The target is a putative bacterial pterin-4-alpha-carbinolamine dehydratase.

Target sequence: MHQRLNSTEIDQGLKQLHNWTLDAHNASIHNEWEFDSFKSAMRFFLKIGELAEKLDHHPELLSNFRHIKIRLMTHDAYGLTCKDFELAIEIDQLIKQEFSAHLS

Starting nanobody, numbered sequentially along the chain: QVQLVESGGALVQPGGSLRLSCAASGFTDNRITMRWYRQAPGKEREWVAGMIFGAGLTSYEDSVKGRFTISRDDARNTVYLQMNSLKPEDTAVYYCNVFLLSDYWGQGTQVTVSS

All complexes here are modelled, and the binding outcomes drawn from them are predictions rather than measurements.

What does Ser102Glu/Asp103Asn, in the binder's CDR3, do to the starting design? The variant ranks higher and becomes the working design. Ser102 has no stable contact, whereas Glu102 grazes target Lys54, as position 103 does before and after. Moving the negative charge may suit that lysine, but the contacts are faint and neither mutation is tested alone.

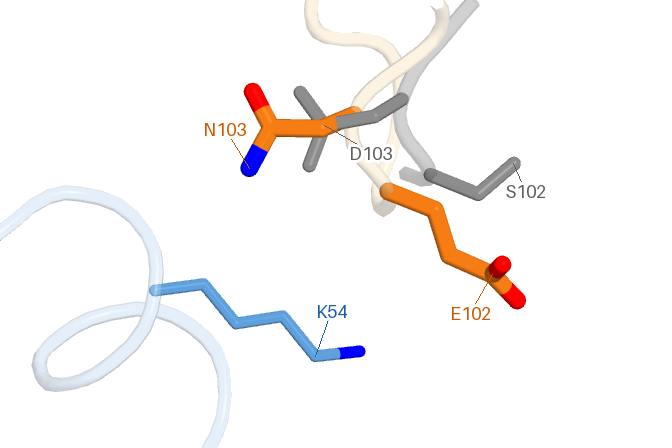
Ser102Glu/Asp103Asn beside target Lys54, with old side chains in gray, new ones in orange and the target's in blue. Throughout, dashed lines are the polar contacts of just the one model drawn; only those that persist from model to model count as bonds in the text.

How does Phe99Lys fare in the same loop? The modelled interaction gets far weaker. Phe99 rests against target Leu51, Lys54, Leu55 and Glu90, while the lysine variant cannot be placed reliably. A flexible, positive side chain is probably a poor substitute for an aromatic ring among leucines and beside another lysine.

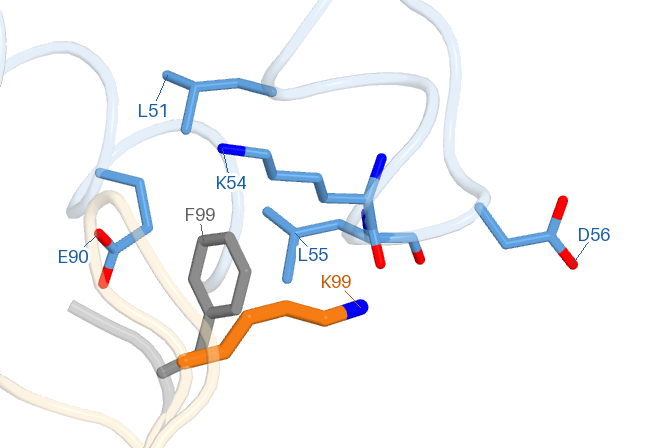
Phe99Lys overlaid on the earlier pose, with target Leu51, Lys54, Leu55 and Glu90.

What follows from Arg31Gly in CDR1? It ranks lower. Arg31 lies against target Gln16 and hydrogen-bonds to its backbone, while glycine only brushes target Ile89. The mutation removes a positive charge near target Lys96, but binder Asp29 loses its bonds to target Gln93 and Lys96, and binder Leu101 its packing against Gln93. Arginine may help position these other contacts.

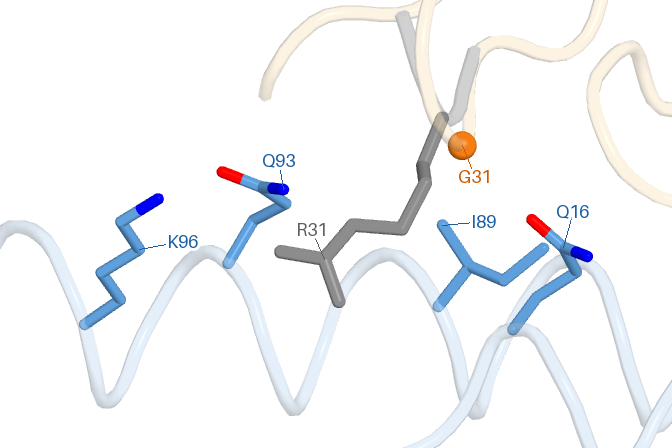
Arg31Gly with target Gln16, Ile89, Gln93 and Lys96.

What if CDR3 takes another acid, through Leu101Asp? The modelled interface deteriorates sharply. Leu101 sits against target Gln93 and Leu94, its backbone hydrogen-bonded to Glu90, and aspartate leaves no dependable pose. Losing nonpolar surface while adding negative charge near a glutamate is a likely cause.

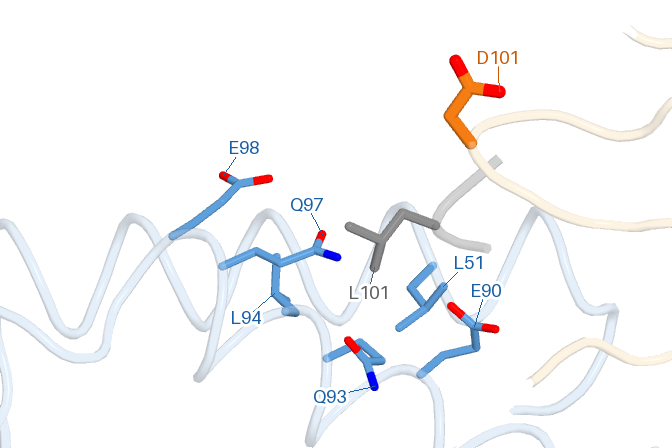
Leu101Asp with target Glu90, Gln93, Leu94 and their neighbours.

How does Ile32Tyr/Gly54Leu, spanning CDR1 and CDR2, compare? It is superior by the score and is carried forward. Tyr32 lightly touches target Ile89 and Glu90, where isoleucine has no lasting contact. Leu54 packs against target Gln16 in place of glycine's backbone hydrogen bond. The backbone of binder Arg31 gains a bond to target Gln93, while binder Ala55 loses its packing against target Gln12. Either mutation, or both, could be responsible.

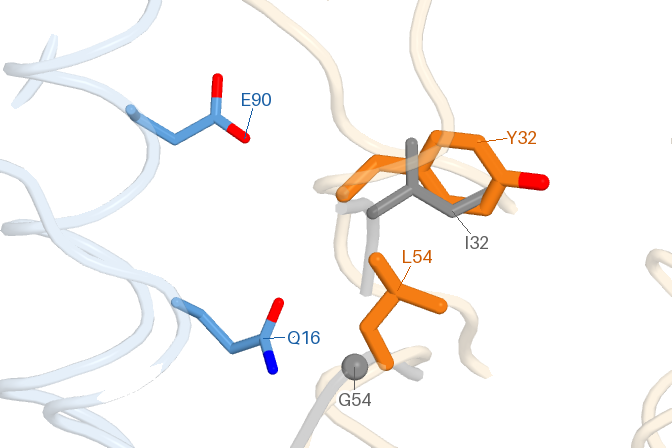
Ile32Tyr/Gly54Leu with target Gln16 and Glu90.

What happens when Leu54Ala shortens that new CDR2 side chain? The modelled interaction gets stronger, making this the working design. Both residues lie against target Gln16, so the contacts do not explain the gain. Perhaps a methyl group provides the useful contact with less bulk to accommodate.

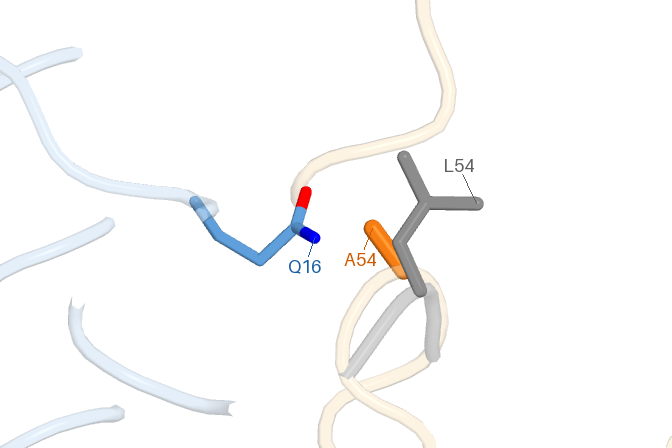
Leu54Ala beside target Gln16.

What comes of exchanging isomers in CDR3, with Leu101Ile? The variant ranks lower. In the working design, Leu101 meets target Leu51, Gln93, Leu94 and Gln97, and its backbone bonds to target Lys54 and Glu90. Isoleucine keeps those bonds but loses Leu51 and Gln97. Branching closer to the backbone seems to fit this surface less well.

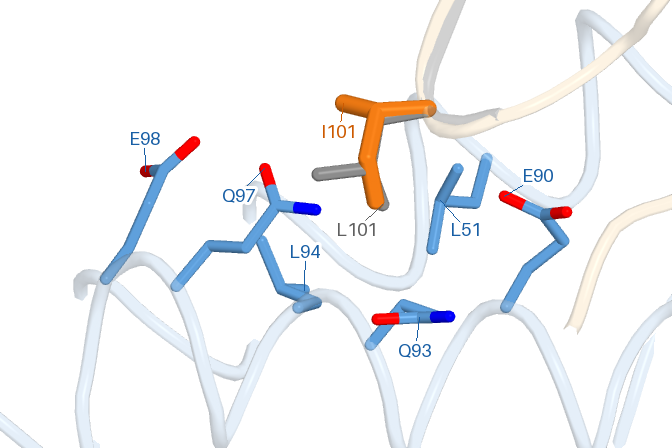
Leu101Ile among target residues including Leu51, Gln93, Leu94 and Gln97.

And Leu100Tyr, next door? The modelled interface deteriorates. Tyrosine lies against target Gln93 just as leucine does, but the backbone hydrogen bonds from binder Arg31 to target Gln93 and from binder Leu101 to target Lys54 disappear. The larger ring may nudge the loops out of position.

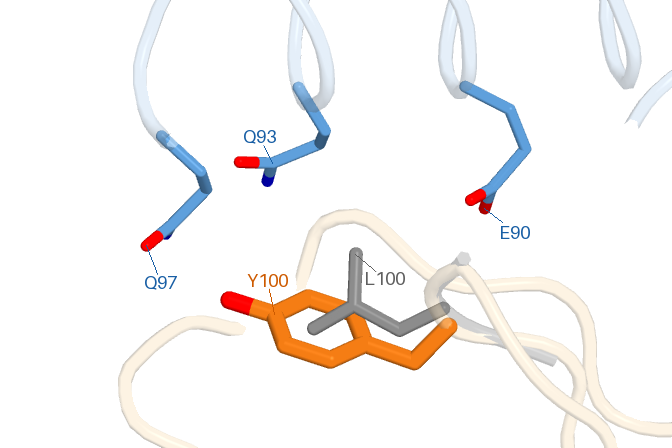
Leu100Tyr with target Glu90, Gln93 and Gln97.

Where does Ser59Thr/Phe99Leu, in CDR2 and CDR3, place the design? It ranks far lower, with no convincing bound arrangement. Ser59 only skims target His2 and Cys82, whereas Phe99 covers the target's Leu51 and Leu55 patch. Losing the ring is the more plausible cause, although the pair does not isolate it.

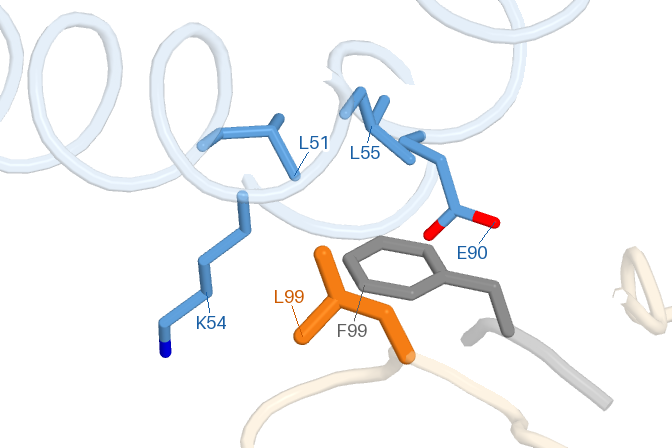
Phe99Leu with target Leu51, Lys54, Leu55 and Glu90.

What is the effect of Leu101Thr? The modelled interaction gets much weaker, and the binder's position becomes uncertain. Threonine is shorter and more polar than leucine, so it probably cannot cover target Leu51 and Leu94 while also reaching Gln93 and Gln97.

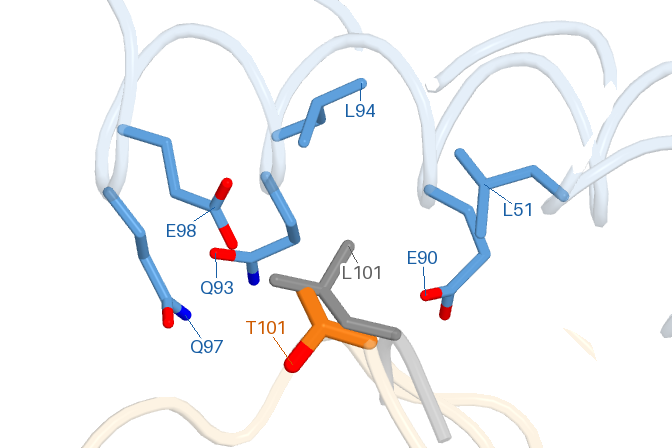
Leu101Thr overlaid on the earlier pose, with target Leu51, Gln93, Leu94 and Gln97.

How does Ala55Gly/Leu101Asn turn out? It is far inferior by the score. In CDR2, Ala55 brushes target Gln12, Gly13 and Gln16, and glycine only the last. Asn101 retains just the backbone bond to target Lys54, and CDR1 loses its bonds to target Gln93 and Lys96. New packing against target Cys82 and Gln3 does not compensate, which is consistent with a need for nonpolar bulk at binder position 101.

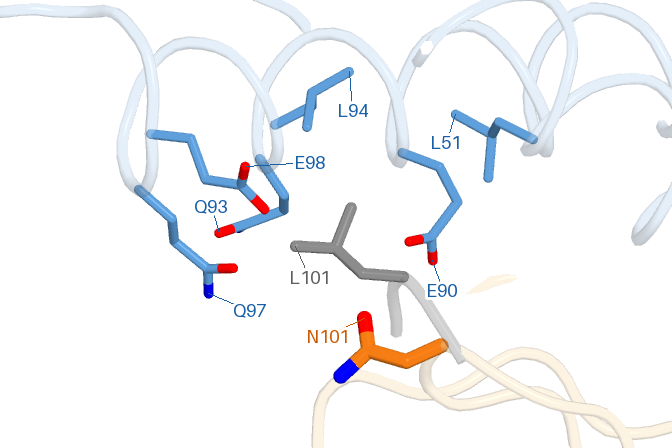
Leu101Asn with target Leu51, Glu90, Leu94 and nearby residues.

What if Asp29Arg/Thr33Lys makes CDR1 more positive? The modelled interface deteriorates greatly, and no reliable pose emerges. Asp29 forms a salt bridge with target Lys96 and a hydrogen bond with Gln93, while Thr33 rests on target Glu86. Arginine could repel Lys96, and lysine could crowd the threonine's site, but their effects cannot be separated here.

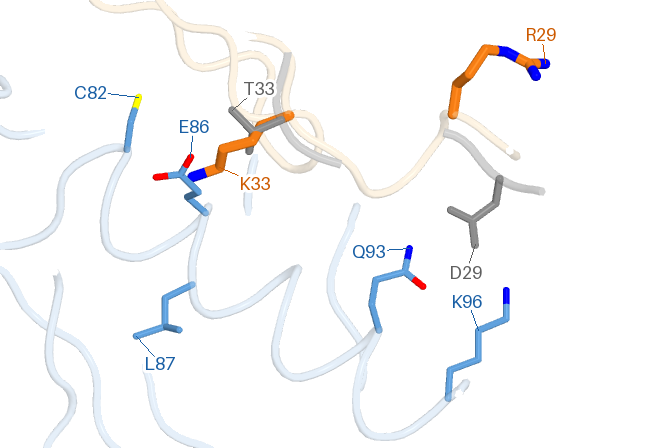
Asp29Arg/Thr33Lys overlaid on the earlier pose, with target Glu86, Gln93 and Lys96.

What does Thr33Arg do on its own? It ranks far lower and cannot be placed with confidence. Target Glu86, which Thr33 touches, offers an opposite charge, but it already forms a salt bridge with binder Arg35. Another long, positive side chain may find neither room nor a free partner.

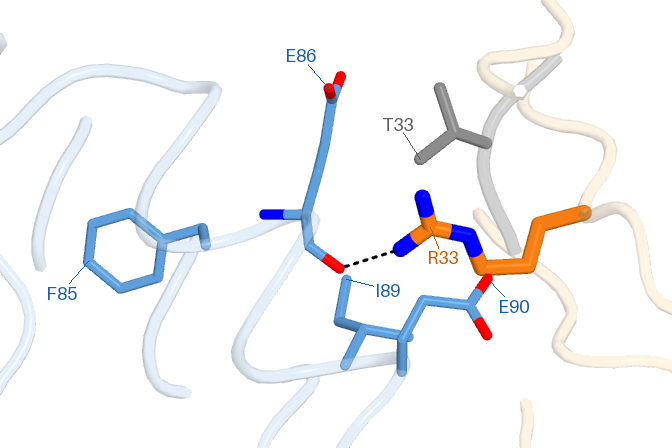
Thr33Arg with target Phe85, Glu86, Ile89 and Glu90.

How does the design respond to Ile52Leu/Leu100His? The modelled interaction gets far weaker. In CDR2, Leu52 keeps target Phe85 and Glu86 but trades Cys82 for Ile89, and His100 stays against target Gln93. Binder Glu102 gains a salt bridge with target Lys54, yet the same backbone bonds vanish as with Leu100Tyr. This suggests that rings at position 100 disturb the loops, though Ile52Leu may also contribute.

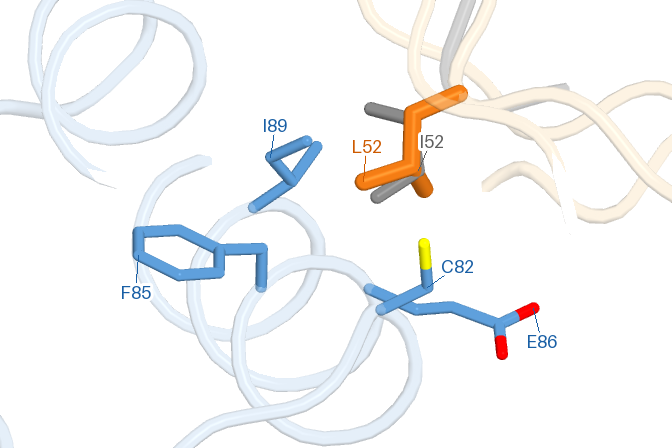
Ile52Leu with target Cys82, Phe85, Glu86 and Ile89.

What about the larger nonpolar residues of Ala55Ile/Leu101Phe? By the score, the variant is far inferior. Ile55 settles against target Gln12, Gly13, Gln16, Phe85 and Ile89, but Phe101 loses target Leu51 and the backbone bond to Lys54. Binder Asp29 also loses its partners, and binder Ala54 its packing on Gln16. Extra contact in one place apparently comes at the expense of fit elsewhere.

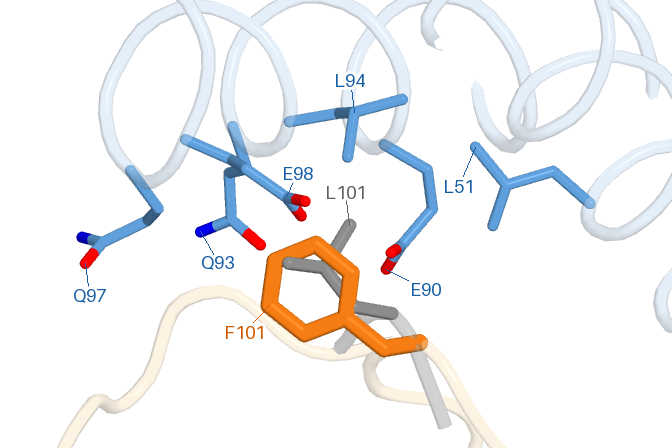
Leu101Phe with target Leu51, Gln93, Leu94 and Gln97.

What do the tyrosines of Ser59Tyr/Leu101Tyr bring? The modelled interface deteriorates steeply. Tyr59 turns serine's light touch on target His2 and Cys82 into packing and hydrogen-bonds to Glu86. Tyr101 bonds to target Gln97 and the Gln93 backbone, but gives up Leu51, Leu94 and leucine's backbone bonds. Those losses probably outweigh the new polar contacts.

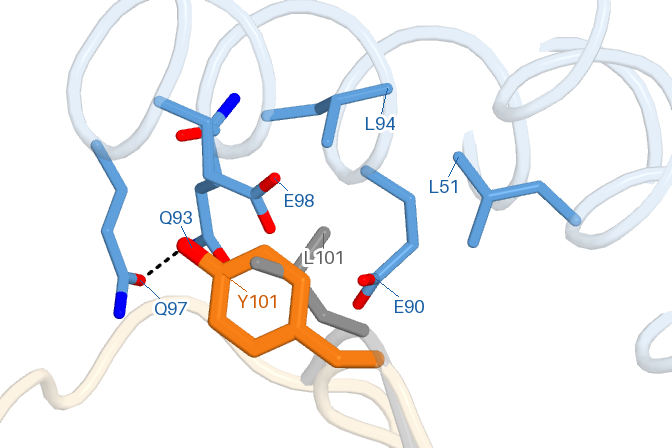
Leu101Tyr with target Leu51, Gln93, Leu94 and Gln97.

How does CDR3 fare with Phe99Leu/Leu101Glu? The variant ranks much lower and has no trustworthy pose. Both original side chains meet target Leu51, with Leu55 and Leu94 alongside. Shrinking one and charging the other, near target Glu90, likely undermines that shared hydrophobic contact.

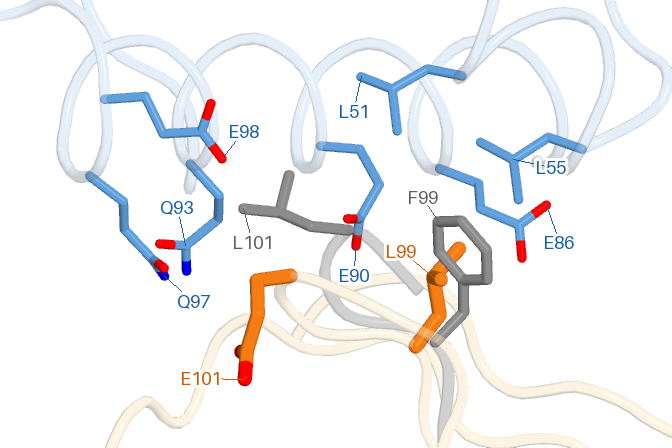
Phe99Leu/Leu101Glu overlaid on the earlier pose, with target Leu51, Leu55, Glu90 and Gln93.

What results from Arg31Thr/Leu100Asn, in CDR1 and CDR3? The modelled interaction gets much weaker, leaving the binder's placement unresolved. Arg31, through its backbone, and Leu100, through packing, both engage target Gln93. The replacements may loosen that region, though the share of each is unknown.

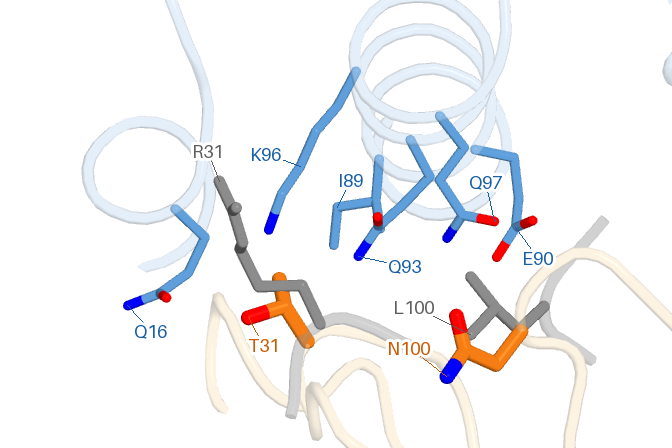
Arg31Thr/Leu100Asn overlaid on the earlier pose, with target Gln16, Gln93, Lys96 and Gln97.

Where does Arg31Trp/Leu101Ile stand? It is far inferior by the score. Without a dependable pose, neither Arg31's bond to target Gln93 nor Leu101's packing has a clear counterpart. Leu101Ile alone costs less, so the bulky tryptophan probably adds a penalty, at least in this combination.

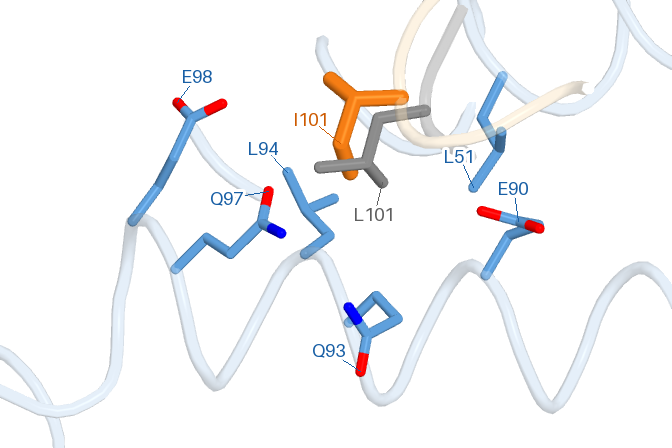
Leu101Ile with target Leu51, Glu90, Leu94 and Gln97.

The best design overall is the working design reached with Leu54Ala. It differs from the start by Ile32Tyr/Gly54Ala/Ser102Glu/Asp103Asn, ranks far higher, and has a confidently predicted interface.

Final sequence: QVQLVESGGALVQPGGSLRLSCAASGFTDNRYTMRWYRQAPGKEREWVAGMIFAAGLTSYEDSVKGRFTISRDDARNTVYLQMNSLKPEDTAVYYCNVFLLENYWGQGTQVTVSS

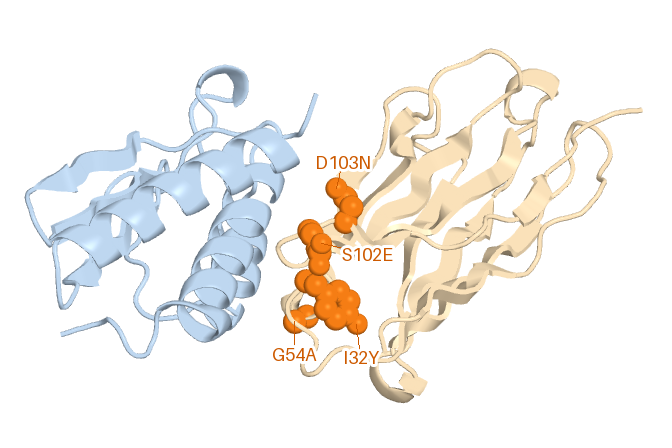
The whole final complex, with the target pale blue, the binder pale orange and the side chains that differ from the start as orange spheres.

Against this target, the predictions favor a closely fitted, hydrophobic CDR3. Binder Phe99 supplies an aromatic ring for target Leu51 and Leu55, Leu100 rests on target Gln93, and Leu101 spans target Leu51 and Leu94 while its backbone bonds to Lys54 and Glu90. Shape appears to matter along with hydrophobicity, since every variant replacing Leu101 ranks lower, even with isoleucine.

Around that core, they favor an acidic Asp29 for target Lys96, arginine at binder position 31, and a compact Thr33 with a basic Arg35 at target Glu86. In CDR2, nonpolar Ile52 covers target Cys82 and Phe85, and a small Ala54 suits target Gln16. The binder's Tyr32, Glu102 and Asn103 are supported only as parts of paired mutations.

The predictions disfavor charged or polar replacements for the binder's Phe99 and Leu101, rings at position 100, long positive side chains at 33, and new peripheral contacts that come with the loss of central packing and backbone hydrogen bonds.